Our starting design is a minibinder of 84 residues in three helices. Its target is a predicted transcriptional regulator from Haloferacales that contains a helix-turn-helix domain.

Here is the target: MDIDEFVGLTRRSSVLGALREGPLDRRDLQERVGVSRPTIHRQVRALEADGLVVKRDGEFALTPVGELAAAEFARVFEVMDTVSALSRVVRWLPAAEFDFDFARLRDAEVVLPHHNDPFAPTRRMLRRIHGADRIRMVTYTFLPEGDPATRRCFIEADQYFEGVLDPTLVETLLADPAATAHFEDLLAQGSTIAVAADSVPLVLIIADETVILGAVDESGCPQGLVVSDDEVIRRWAEETVDSYLADARQVSLDDIGTRAVIADGGT

And here is the starting design: MTPKKELQALLDEFLDVKKNKDKLSKEEIEEIIESLKEQIEDAQERVEELAEEGDPANFQAMMHLSLIIFWAEIMIEFLEELLN

Computed backbone of the complex, before any changes:
């Protein structure tokens, strides 16, 4: 199939998509596709000529080959929507850290901020974290929950937490009594908090078997979220967390009480 | 009341509901759920209003309102499980 044939078929793909739900007459097609009568007539005739659509009893239906074509176009549009969304966040993705084929992200969910909902990425991240039994992360940003009630709700979900934090981030958090109280609660519950040996180049969260890559700017403003259930990506993520933990300095309750260990790492 | 204080109040209520879940009637649970749905709608409208203003000073308020939406939804799910 040459490019002109593909483009022509792509322009008619809305008709194919509409017919996936069952046969439709011309008026139903017009309403669903949102085009003029002359336009729908031309598109249907082209699809009939290609053997993708057949007319029966005043209605149009997909042929078996038409069903295959309709499914492949739906898949292509879904993948291209993901590609478009990834292109908006790629500058904040740690692609240099990936040991997997970038193409594995084509099945990922990409959550972007909206004009009316700039914190959609944050809420999606929190939803995944809240529902998980095990959380592992490597991050240069962390939004501390300073309120004891908020921390208790989060912790009482019986979650095991392992976090490796950027040294600059830890220095900032230890200057904040609310963040310090949050760390104390996590450590008392048996979680692991560690300070990375060097600067952390990513926001990586593993919520049970789901990998979350955060696209967050230096001001903490969410720019996007990439969520994947891919097994190869998960293996990379688990190995990445393990690697950072191996070189990291763990924080203890005594360390927080003296405030000496973590702050000295930055001075 | 600021959105941060509203969030604190919501989470205090959630902890109280968790602690006293066996003492709540079906009708009380349903009333709390409806109140939470109203809080979600109010928070959504307020985020939209602040976003239309376009003032960077609104960033933290919108963040806290968004957290109110999140926690209210979690609390509704908890309460709905009690009804089942």
């Amino acid at each position: 199939m040459d490019i002109d044939e593909f483009v022509g078929l792509t322009r008619r793909s809305s008709v194919l998509g509409a017919l996936r739900e069952g046969p439709l007459d011309r008026r139903d097609l017009q309403e669903r596709v949102g085009v003029s009568r002359p336009t729908i007539h031309r598109q249907v005739r082209a699809l009939e000529a290609d053997g993708l659509v057949v007319k029966r009893d005043g209605e149009f239906a997909l042929t078996p080959v038409g069903e295959l074509a309709a499914a492949e176009f739906a898949r292509v549009f879904e993948v291209m929507d993901t590609v478009s969304a990834l292109s908006r966040v790629v500058r904040w993705l740690p692609a240099a850290e990936f040991d997997f084929d970038f193409a594995r992200l084509r099945d990922a969910e990409v959550v972007l901020p909206h004009h009316n909902d700039p914190f959609a990425p944050t809420r999606r991240m929190l939803r995944r974290i809240h529902g998980a039994d095990r959380i592992r992360m490597v991050t240069y940003t962390f939004l501390p929950e300073g309120d004891p009630a908020t921390r208790r709700c989060f912790i009482e979900a019986d979650q095991y937490f392992e976090g490796v934090l950027d040294p600059t981030l830890v220095e900032t958090l230890l200057a904040d009594p609310a963040a310090t109280a949050h760390f104390e609660d996590l450590l008392a519950q048996g979680s692991t908090i560690a300070v990375a040996a060097d600067s952390v180049p990513l926001v990586l969260i593993i919520a049970d078997e789901t990998v979350i890559l955060g696209a967050v700017d230096e001001s903490g403003c969410p720019q996007g979220l990439v969520v994947s259930d891919d097994e190869v990506i998960r293996r990379w993520a688990e190995e990445t967390v393990d690697s950072y933990l191996a070189d990291a300095r763990q924080v203890s309750l005594d360390d927080i009480g003296t405030r000496a260990v973590i702050a000295d790492g930055g001075t | 009341m600021t959105p941060k204080k509203e969030l604190q109040a919501l989470l205090d209520e959630f902890l109280d509901v968790k602690k006293n879940k066996d003492k709540l009637s079906k009708e009380e649970i349903e009333e709390i759920i409806e109140s939470l749905k109203e809080q979600i709608e109010d928070a959504q409208e307020r985020v939209e209003e602040l976003a239309e203003e376009g003032d960077p000073a609104n960033f933290q308020a919108m963040m806290h309102l968004s957290l109110i939406i999140f926690w209210a939804e979690i609390m509704i799910e908890f309460l709905e499980e009690l009804l089942n």

Helix 3 of the binder makes most of the contacts, running from the target's loop residue F119 along a helical surface bearing R123, R127 and H130. Helix 1 rests near the target's A149 and C153, and helix 2 meets its N116 and P118. Every structure and binding change we discuss is computed, with no laboratory measurement. Each variant makes substitutions in the current lead, the best binder so far.

## K19R, F59Y and I74Q

The binder's K19 has no lasting contact, F59 leans on the target's F119 and C221, and I74 lies against the target's R127 and H130. Set against the current lead, this variant is a weaker predicted binder.

R19 also finds no steady partner, Y59 adds the target's P144, and Q74 trades its packing for a hydrogen bond to H130. Losing nonpolar contact at 74 may be the cost, but we cannot separate the substitutions.

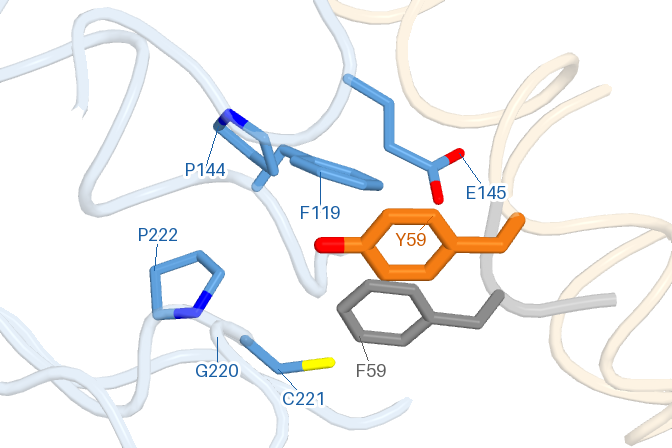
F59Y, with the old side chain gray and the new one orange, beside target residues in blue, including F119, P144 and C221. Throughout, dashed lines are the polar contacts of just the one model drawn; the text goes by what most predictions agree on, which may be fewer bonds.

## S66Q

The binder's S66 sits against the target's F119 and hydrogen-bonds to its R123. Predicted binding after S66Q is much weaker.

Glutamine keeps both partners and adds a hydrogen bond to the target's D117. However, the binder's I69 and F70 lose R123, and F59 loses the target's C221. The longer side chain probably disturbs the surrounding fit.

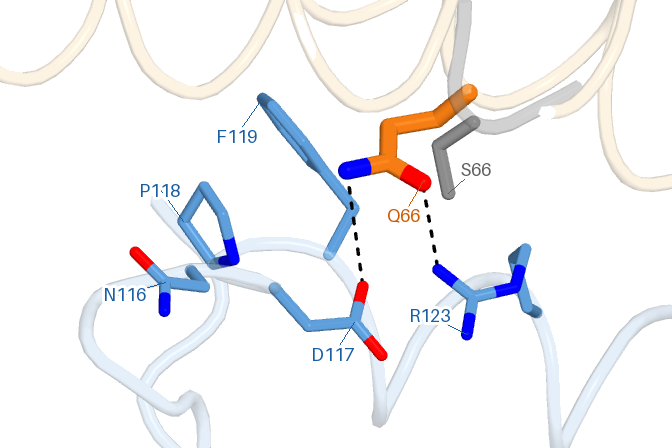
S66Q beside the target's D117, F119 and R123.

## S66E

Now that serine, next to the target's F119 and R123, becomes glutamate. There is reason to expect that this makes binding much weaker.

E66 forms a salt bridge with R123 but approaches the target's D117, also negative. The binder shifts, gaining contacts with the target's R152 and E156, while its own I69 and F70 again lose R123. Repulsion may contribute, but neutral glutamine also does badly, so size is the likelier shared cause.

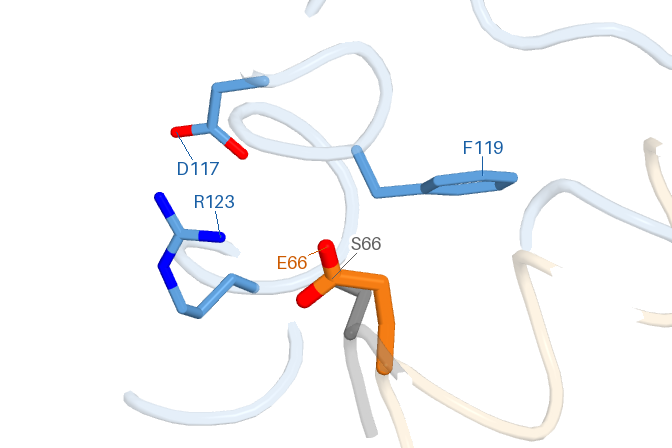
S66E with the target's D117, F119 and R123.

## M63F

The binder's M63 rests on the target's F119. With M63F, predicted affinity holds about level.

The ring also reaches the target's L143, while the binder's S66 stays against the target's R123 without its hydrogen bond. Gain and loss may cancel, and we keep the starting design.

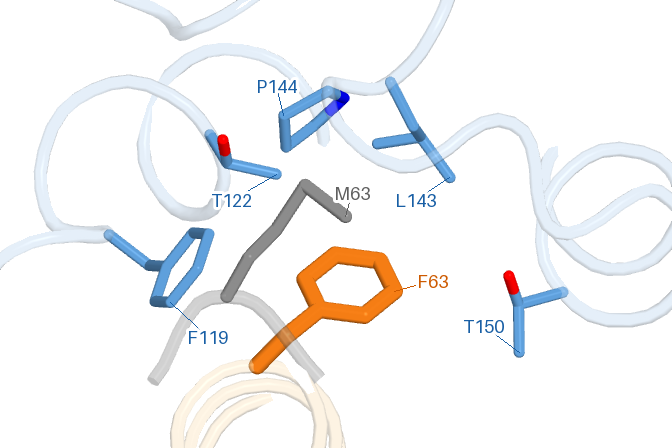
M63F near the target's F119, L143 and P144.

## K18H, M62F and F70W

The binder's K18 grazes the target's C153 and E156, M62 meets the target's F119, and F70 nestles among the target's R123, L126, R127 and H130. The computed outcome is a binder likely far looser than the current lead.

No reliable bound arrangement emerges, so we cannot read new contacts. Larger rings at 62 or 70 could crowd the interface, though no single substitution can be blamed.

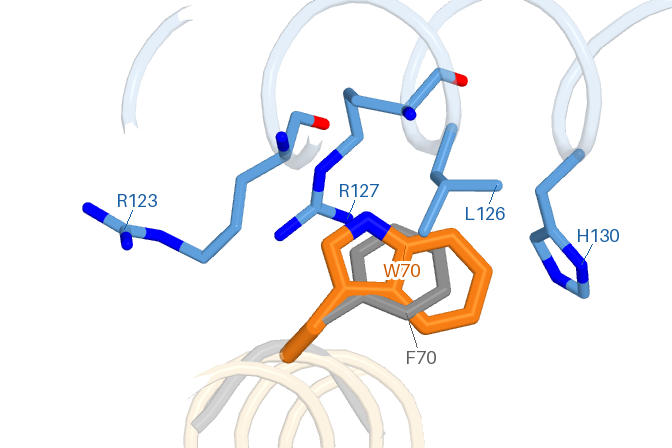
F70W, overlaid on the earlier design's pose, with the target's R123, L126, R127 and H130.

## F14A, M63I and F70Q

The binder's F14 touches the target's C153, M63 touches its F119, and F70 covers its helix from R123 to H130. Compared with the current lead, this variant is predicted to be a far weaker binder.

Its placement on the target is uncertain. Removing aromatic rings plausibly strips away useful packing, although the branched isoleucine could contribute too.

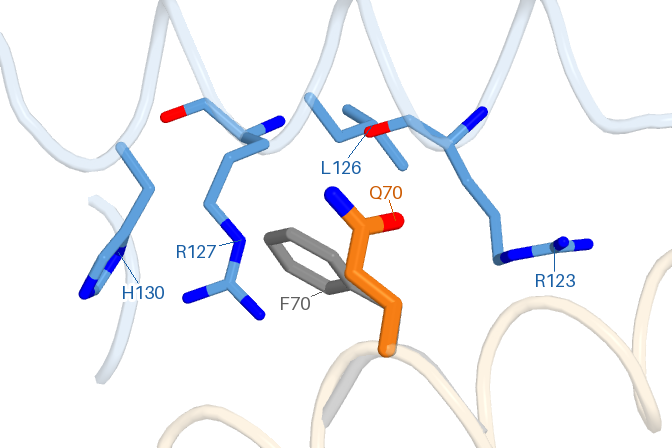
F70Q, superimposed on the earlier design's pose, beside the target's R123, L126, R127 and H130.

## W71R

The binder's W71 lies among the target's H130, C153 and F154. Modelled binding after W71R is much weaker.

The variant cannot be placed with confidence, and here a single substitution is responsible. This largely nonpolar patch probably suits a broad ring better than a flexible, charged side chain.

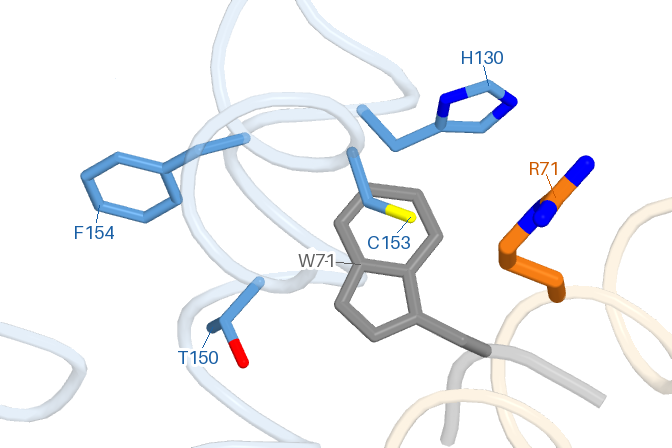
W71R with the target's H130, C153 and F154.

## F59R

We return to the binder's F59, which contacts the target's F119 and C221. We have reason to expect that F59R makes binding stronger.

Arginine preserves both contacts, and elsewhere the binder's D12 gains a salt bridge with the target's R152. Its long stem can pack while its charged tip stays in water, which may suit this spot, but the local contacts do not explain the gain. F59R is carried forward.

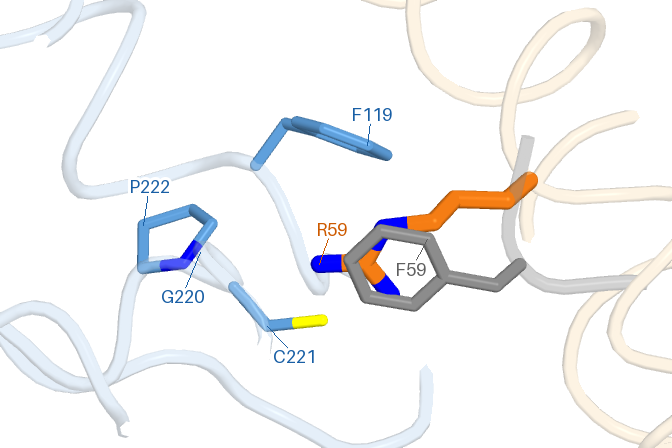
F59R beside the target's F119, C221 and P222.

## K4L

The binder's K4 only brushes the target's D147. After K4L, computed affinity is essentially unchanged.

Leucine skims the target's D147 and A149. The binder's L67 picks up the target's F154, while the D12 salt bridge disappears. Position 4 seems too peripheral for leucine to bury much surface, and lysine stays.

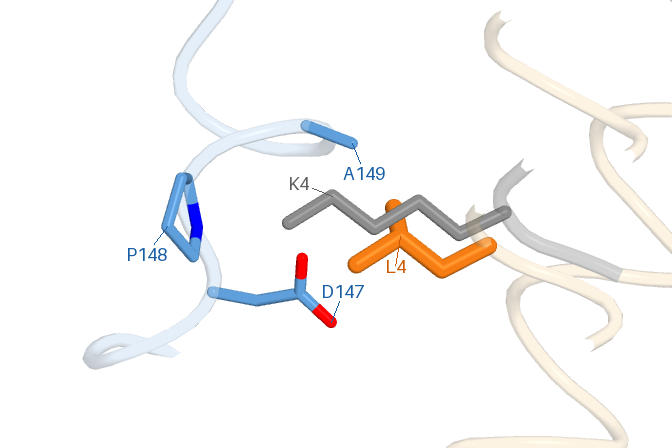
K4L near the target's D147, P148 and A149.

## F70N

Here the binder's F70, set among the target's R123, L126, R127 and H130, changes alone. The prediction is a much looser binder than the current lead.

Of those partners, asparagine retains only R123. A small polar group apparently cannot replace a ring that covers leucine, histidine and the arginine stems together.

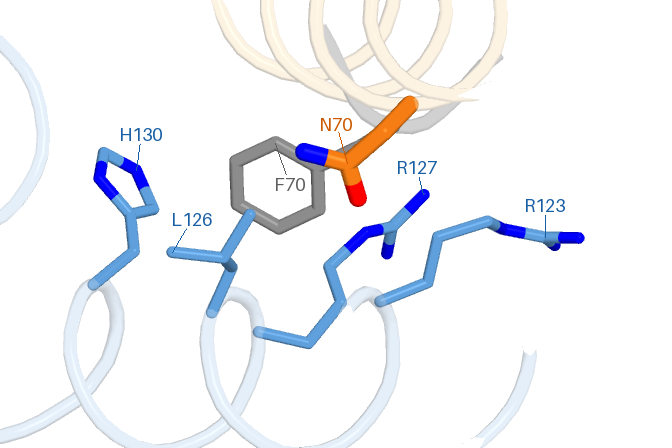
F70N with the target's R123, L126, R127 and H130.

## Q8E, D12V and E73D

The binder's Q8 lightly touches the target's P148 and A149, while D12 and E73 form salt bridges with the target's R152 and R127, respectively. Set against the current lead, this variant is an equivalent predicted binder.

E8 and V12 make no persistent contact, and D73 keeps the bridge to R127. This suggests that the D12 bridge is dispensable and a shorter acid can serve at 73. None of these substitutions is kept.

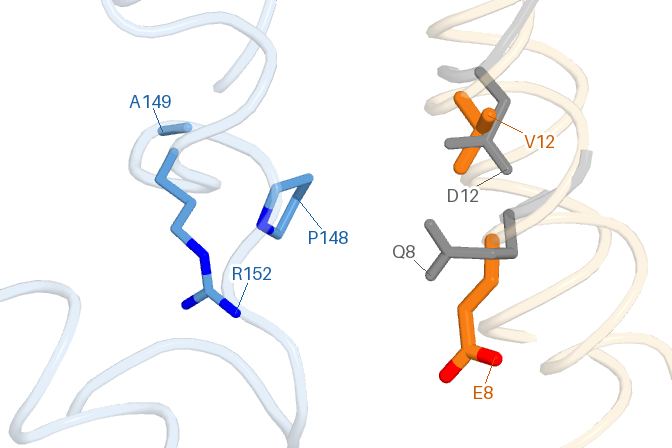
Q8E and D12V beside the target's P148, A149 and R152.

## M63F alongside R59

In the current lead, the binder's M63 contacts the target's F119 and P144. Predicted binding after M63F is stronger.

The ring keeps F119 and settles against the target's E145 and G146, although the D12 bridge goes and R59 leaves the target's C221. This substitution made little difference earlier, and only F59R distinguishes the two backgrounds. Arginine may let the ring fit the loop differently. F63 joins the current lead.

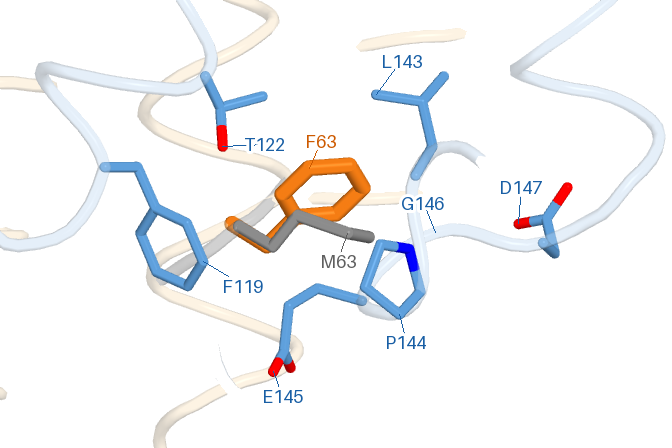
M63F with the target's F119, E145 and G146.

## K5E, F63M and I74Y

The binder's K5 has no regular partner, F63 meets the target's F119, E145 and G146, and I74 meets the target's R127 and H130. There is reason to expect that these substitutions weaken binding.

E5 remains unengaged. M63 falls back to the target's F119 and P144, R59 regains the target's C221, and Y74 keeps H130 but loses R127. Undoing M63F probably costs something, and tyrosine may add to that. The current lead stands.

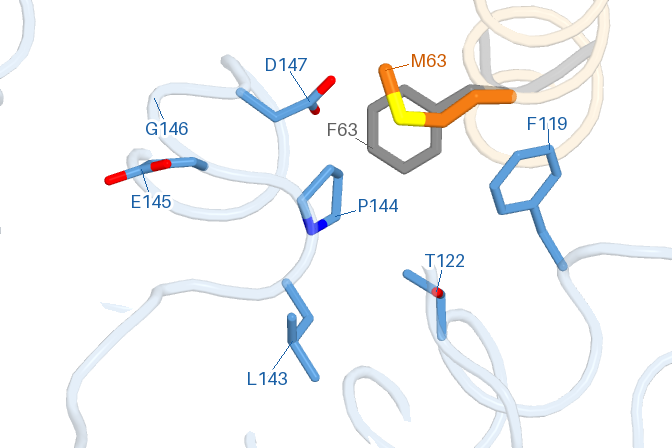
F63M near the target's F119, P144, E145 and G146.

## L7Q, L11K and Q60K

The binder's L7 grazes the target's T150, L11 rests on the target's C153, and Q60 hydrogen-bonds to the target's backbone at E145. As a result of these substitutions, predicted affinity increases.

Q7 and K11 keep the old contacts, while K60 merely brushes E145. Elsewhere, F63 gains the target's T150, S66 hydrogen-bonds to the target's R123, and W71 loses C153. Helix 3 may sit more favorably, but no substitution can take the credit alone. All three are carried forward.

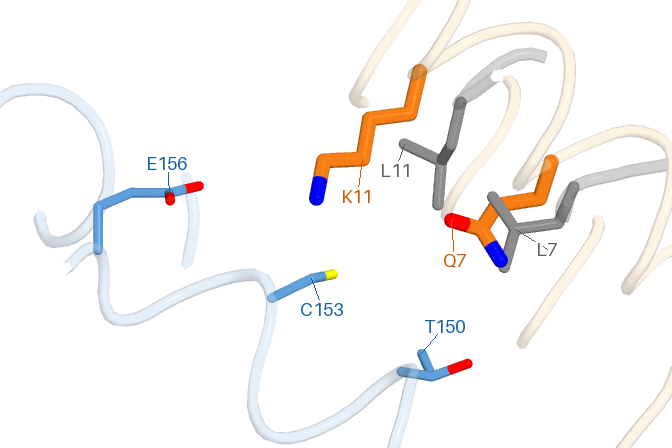
L11K and L7Q beside the target's T150, C153 and E156.

## What this target wants

The best design overall carries L7Q, L11K, F59R, Q60K and M63F. It is predicted to bind far better than the start, with a confidently modelled interface.

Here is its sequence: MTPKKEQQALKDEFLDVKKNKDKLSKEEIEEIIESLKEQIEDAQERVEELAEEGDPANRKAMFHLSLIIFWAEIMIEFLEELLN

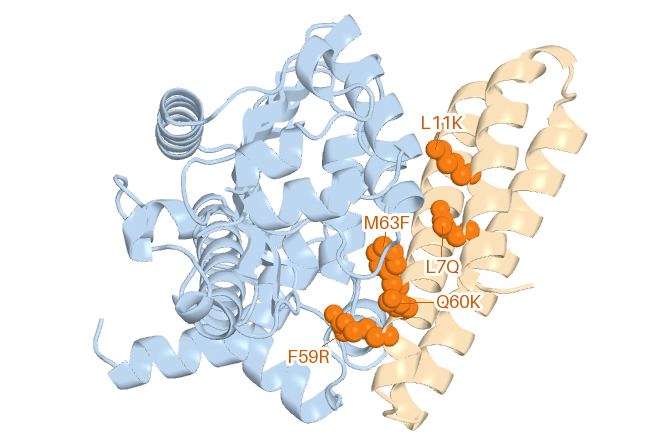
The whole final complex, with the target pale blue, the binder pale orange and side chains that differ from the start as orange spheres.

The predictions favor an interface carried by binder helix 3. They favor phenylalanine at 70 against the target's helix from R123 to H130, tryptophan at 71 against its H130 and F154, and a small serine at 66 beside its F119 and R123. Acids at binder positions 73 and 77 pair with the target's R127. Isoleucine seems suitable at 74, though it is never changed alone.

Toward the target's loops, the predictions favor arginine at 59, which finally forms a salt bridge with the target's E145, together with phenylalanine at 63. Binder helix 1 accepts polar side chains at 7 and 11. The choices to avoid, on these predictions, are longer polar side chains at 66, a small polar one at 70, and arginine in place of the ring at 71.